A cysteine in a loop marks one end of the binding site on this NERD domain-containing protein from Bacteroidales, while helices form most of the rest. The structures here are predictions, and every outcome is computed from their interfaces rather than measured.

Target sequence: MTPSEIYSKVLKYAGYVSIIICDLHSACSPHKKKQYLCTLAGSKTPVIDFDEVKTNADRTRGLESRKSVDALAVTPSGNFLCFIELKSWELLISNKASEYRIRKQATKYSSDLPLKLSDSMCICKEITHDGDVFDDCKIIYILLTDISVEDDGIMAFNSDLTALAGISSDLRELCNTLSRGVMDCIDIVETRYWECRNLDRNLSML

Starting minibinder: MPSPFSPPDLIEDTIQNLDGQIEAAERVGVSSESAKERLRFLKGMRVVLQRFLDEGDYDVDDDNYEEARNYFRQ

The binder has 74 residues, so all residues numbered 100 or above belong to the target. Its first helix runs along the site, from target L171 past R103 and P114 toward that cysteine, C185. Its second helix meets C185 and L178, and its third reaches L174.

The first variant combines P4A, D13R, A24Y and Y65F, and ranks far below the starting design. It cannot be placed reliably on the target, so only the old contacts offer clues. Binder D13 forms salt bridges with target R103 and K104, which would probably repel an arginine, and A24 lies against P114, L115 and M183, where tyrosine may not fit. Neither effect can be separated from the mutations at P4, near Y100, and Y65, against L174.

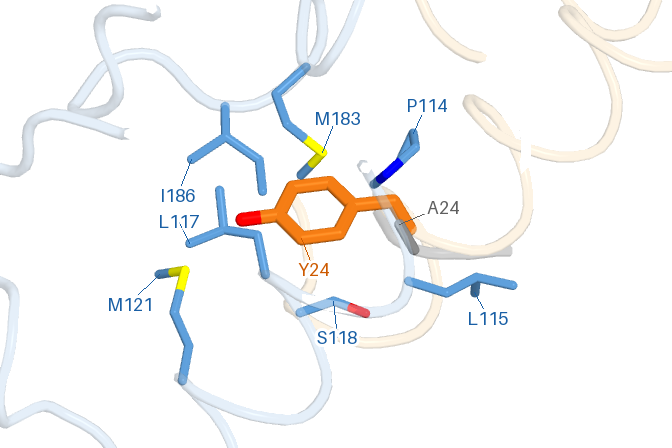
A24Y laid onto the starting pose near target P114, L115 and M183, with the old side chain gray, the new one orange and target residues blue. Here and below, any dashes link polar atoms that lie close in one sampled model; the text counts only contacts that most of the models share.

A35S, in the binder's second helix, is expected to give a stronger binder and becomes the running best. Alanine only grazes target C185 and D187, whereas serine hydrogen bonds to the backbone of both and to the D187 side chain. A small hydroxyl seems well suited to the polar groups of this loop, even though binder A25 and L39 lose contact with C185.

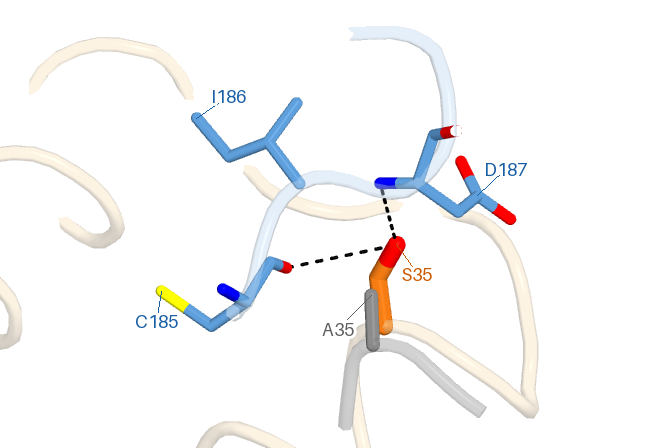
A35S beside target C185, I186 and D187.

With Q21R in the first helix, the design ranks higher, and the mutation is carried forward. Both side chains lie against target P114, G181 and V182. Glutamine hydrogen bonds to the backbone of G181 and D184, while arginine bonds to the L178 backbone and forms a salt bridge with D184. That charge pairing is a likely source of the gain, and binder N17 also picks up a hydrogen bond to S110.

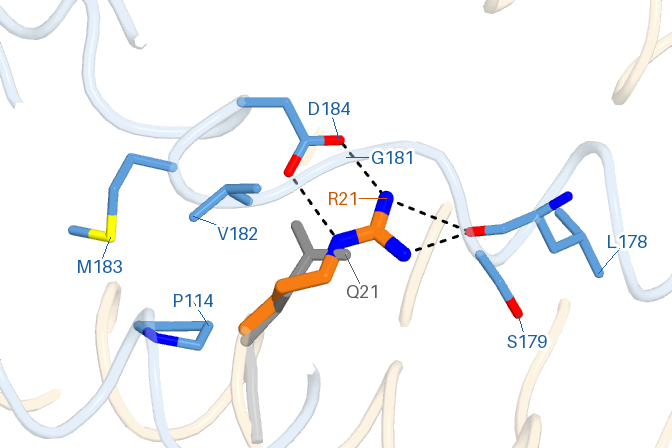
Q21R among target P114, L178, G181, V182 and D184.

The R38W variant is expected to be a much weaker binder than the running best. From the second helix, arginine hydrogen bonds to the backbone of target D184, but tryptophan merely rests against D184 and C185. Binder P7, N17 and F41 also lose contacts, suggesting that the bulky ring disturbs the fit well beyond its own position.

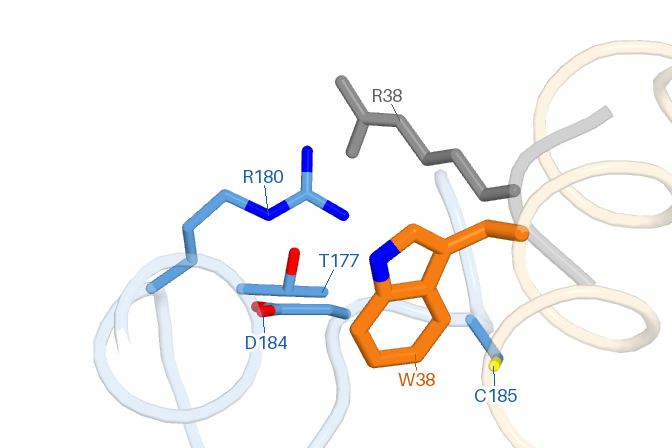
R38W next to target R180, D184 and C185.

E23A leaves the ranking about where it is and is not kept. The glutamate, on the first helix, leans on target L115, which alanine hardly reaches. A charged side chain lying against a leucine apparently contributes little here.

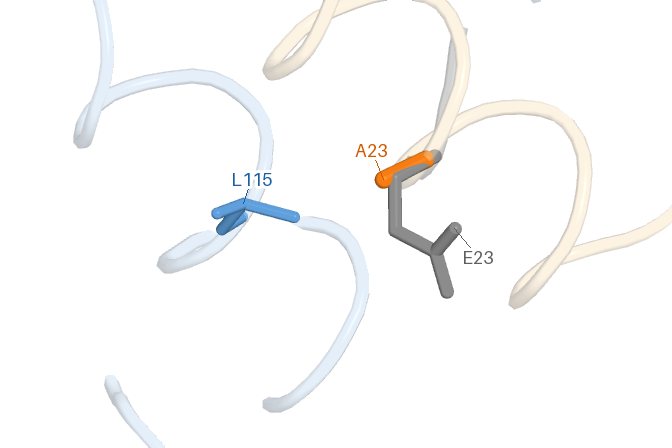
E23A with target L115.

P7I, at the beginning of the first helix, ranks lower. Proline sits against target L171, while the larger isoleucine only brushes L171 and R172. Binder V60 also loses L174, and Y65 loses E173. The rigid proline ring may shape this end of the helix in a way that extra hydrophobic bulk cannot replace.

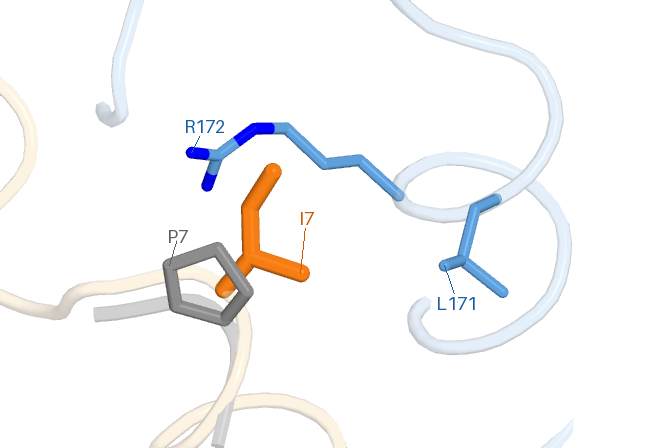
P7I near target L171 and R172.

Together, D13A, T14I, R38E and L42I are expected to make a far weaker binder. Alanine at position 13 keeps contact with target T107 but gives up the salt bridges to R103 and K104. The binder shifts, and position 14 moves from C175 and L178 to L161 and L164. Binder E38 pairs with R180 but comes close to the like charge of D184, while I42 stays on C185. Lost charge pairing and displaced packing are both plausible causes, though no single mutation can be blamed.

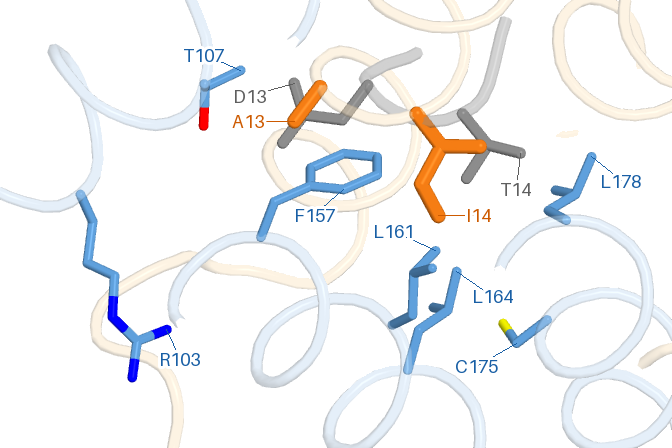
T14I and D13A with target R103, T107, L161, L164, C175 and L178.

R21L drops the design far down the ranking. Leucine still touches target P114 and V182, but its side chain can form neither the salt bridge to D184 nor the hydrogen bond to the L178 backbone. The binder slides, bringing its D13 close to the similarly charged target D160. The polar tip of arginine therefore seems to help hold the helix in register.

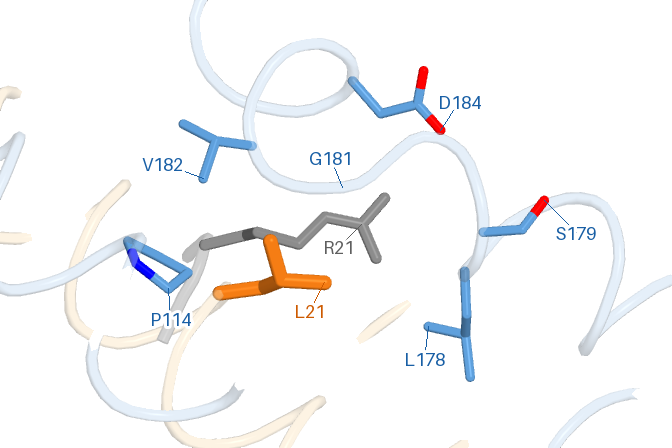
R21L among target P114, L178, V182 and D184.

A variant carrying G20A, F52M, D62E and Y65I ranks far higher and becomes the running best, with S35 and R21 retained. In the first helix, A20 settles against target S111 and P114, which glycine scarcely reaches. In the third, I65 gives up tyrosine's hydrogen bond to E173 but lies along D170, E173 and L174, and nearby A68 gains contact with T177. Binder M52 has less contact with L171 than phenylalanine does, and position 62 has no lasting target contact either way. Closer packing and alanine's greater helix preference may both help, but the gain belongs to the set as a whole.

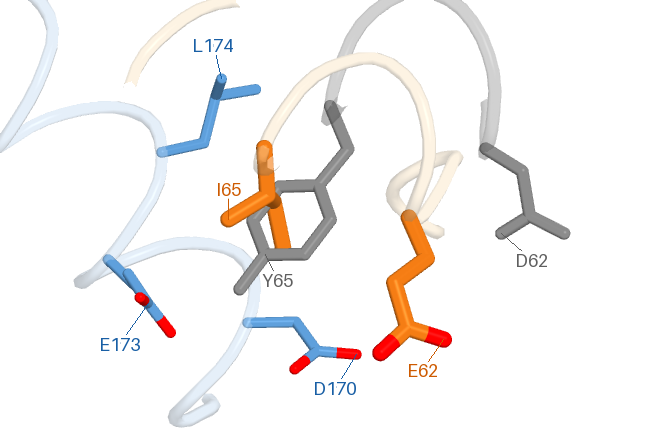
Y65I and D62E near target D170, E173 and L174.

R21K is expected to yield a weaker binder. Lysine preserves the salt bridge with target D184 and hydrogen bonds to the backbone of L178 and R180, but lacks arginine's packing against P114, G181 and V182. Positive charge seems to be only part of the requirement, with the broad, flat guanidinium group filling this spot better than an amine.

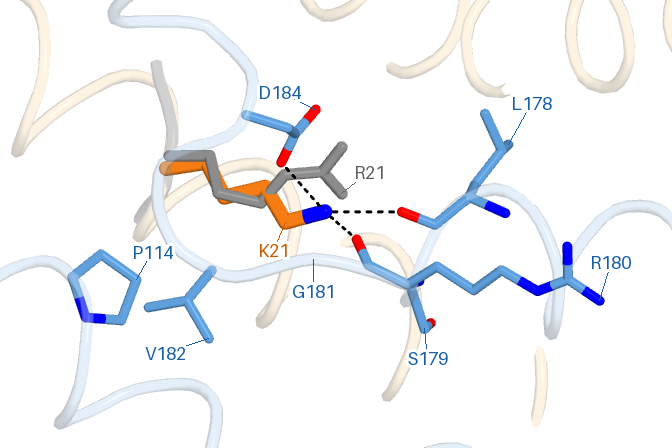
R21K with target P114, L178, R180, G181 and D184.

The combination of T14R, R38M, V60E and N64Y ranks far lower. No dependable binding arrangement emerges for it. In the running best, T14 nestles against target C175 and L178, an awkward place for a long, charged side chain, and V60 touches D170, L171 and L174, where glutamate would face an acid and leucines. Either could be disruptive, and effects from position 38, against C185, or position 64, near L174, cannot be excluded.

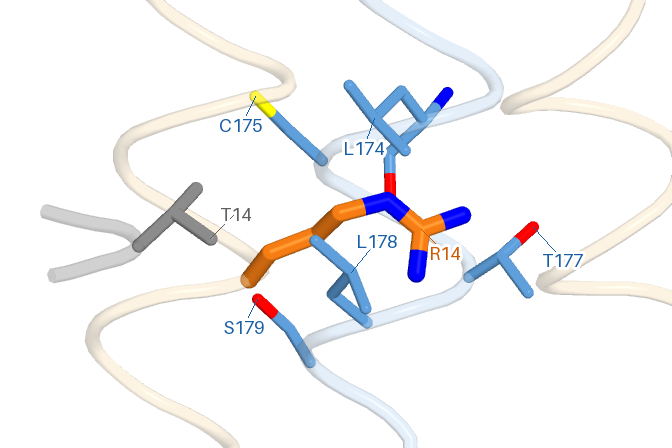
T14R laid onto the earlier design's pose near target L174, C175 and L178.

I11V makes no appreciable difference to the ranking, and isoleucine stays. Both side chains reach target L171 from the first helix, and with valine, binder M52 and Y58 also meet that leucine. These neighbours may make up for the slightly smaller hydrophobic group.

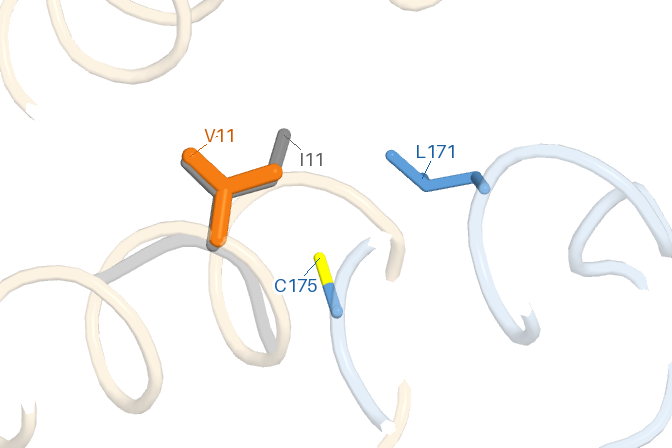
I11V beside target L171 and C175.

R21E, R27K, L49V and F72Y together are expected to produce a much weaker binder. The prediction does not settle on a trustworthy placement. Glutamate at position 21 would put a negative charge by target D184, a likely penalty given the other substitutions there. However, the variant also alters R27, which pairs with D119, F72, which covers T177, L178, R180 and G181, and the more peripheral L49, so the cause is not isolated.

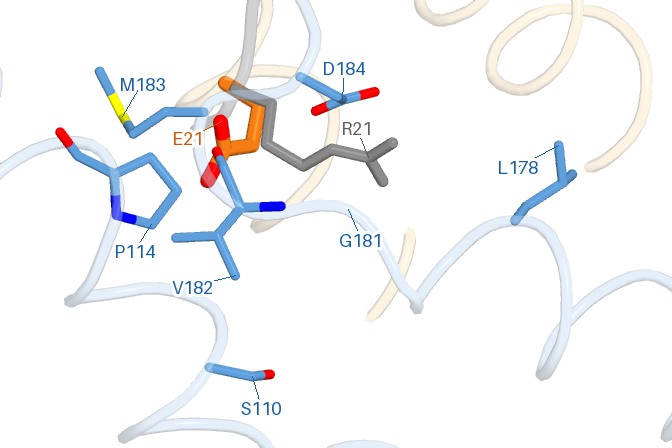
R21E laid onto the earlier design's pose among target P114, G181, V182 and D184.

A24K alone sends the ranking far lower. Alanine fits against target P114 and M183, and with lysine the binder no longer has a well-defined position on the target. There is probably too little room for a long, charged side chain on this nonpolar patch, which is also consistent with the variant containing A24Y.

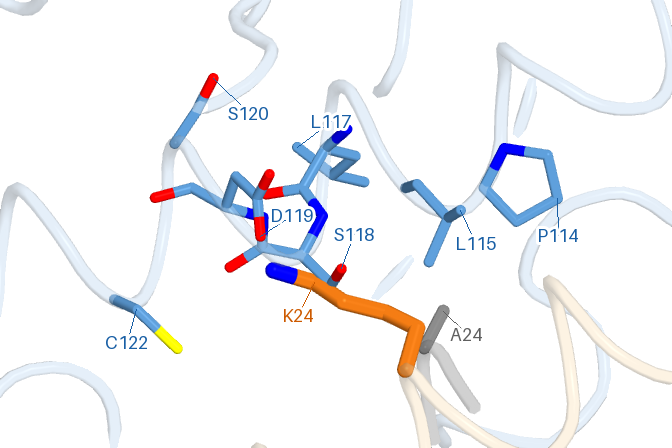
A24K laid onto the earlier design's pose near target P114, L115, S118 and D119.

With R27P, R38F, I65E and Y71I, a far weaker binder is expected. Its placement is too uncertain to read new contacts. Proline removes the side chain that pairs with target D119 and may distort the first helix, while phenylalanine puts a ring near C185. Glutamate at position 65 would face the acidic D170 and E173, and isoleucine cannot reproduce the hydrogen bond from Y71 to D184. Any of these could contribute.

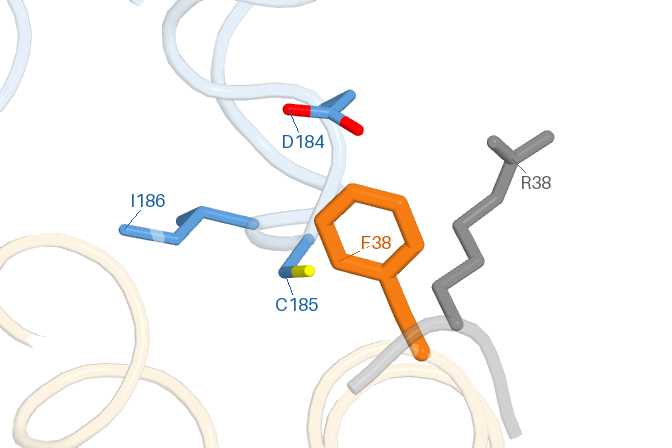
R38F laid onto the earlier design's pose beside target D184, C185 and I186.

A24G ranks about level with the running best and is not adopted. Alanine's packing against target P114 and M183 gives way to glancing contact with L115, S118 and M183, while the binder's second helix trades some contact with C185 for contact with D187. Staying small appears to matter more at position 24 than the methyl group itself.

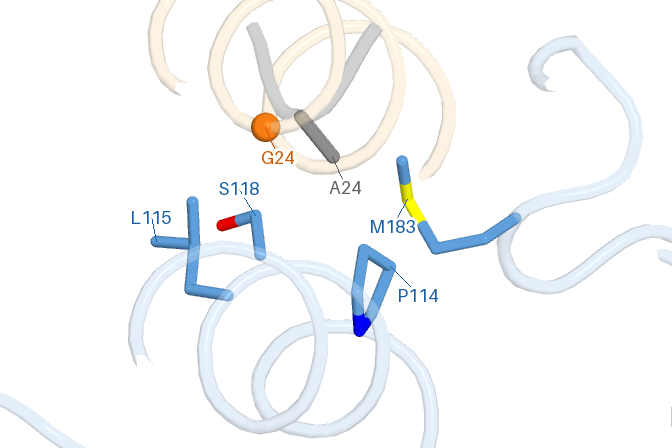
A24G near target P114, L115, S118 and M183.

The best design overall carries G20A, Q21R, A35S, F52M, D62E and Y65I. It ranks far above the starting design, and its interface is predicted with confidence.

Final sequence: MPSPFSPPDLIEDTIQNLDARIEAAERVGVSSESSKERLRFLKGMRVVLQRMLDEGDYDVDEDNIEEARNYFRQ

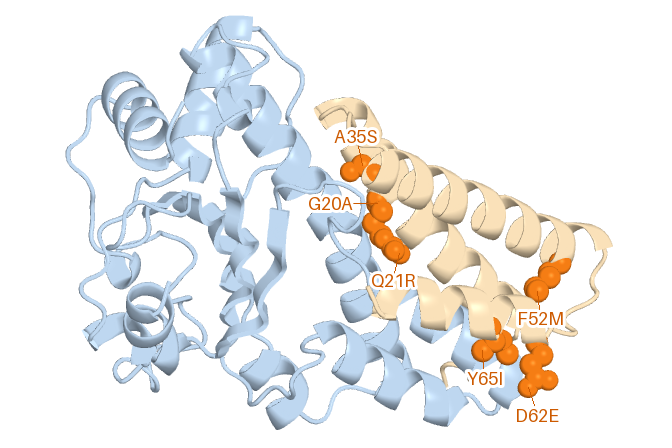
The whole final complex, with the target pale blue, the binder pale orange and side chains that differ from the start as orange spheres.

The predictions favor a binder that meets the target's L178 to D187 stretch with well-placed polar groups. The clearest preferences are arginine at binder position 21, combining packing, backbone hydrogen bonds and a salt bridge to D184, and serine at 35, bonding to C185 and D187. Position 24 is best kept small, as alanine or glycine, and proline is preferred to isoleucine at 7. Position 11 accepts either isoleucine or valine, and 23 can do without its glutamate.

Alanine at 20 and isoleucine at 65 are supported only as part of a group of mutations. The modelled contacts also suggest keeping an acid at 13 opposite target R103 and K104, a compact residue at 14, and nonpolar side chains such as L10, F41, M45, V60 and F72 along the target's L171, L174 and L178. The predictions disfavor leucine or lysine at 21, lysine at 24 and tryptophan at 38. Less directly, they argue against a positive charge at 13 or 14 and against new acids facing target D170, E173 or D184.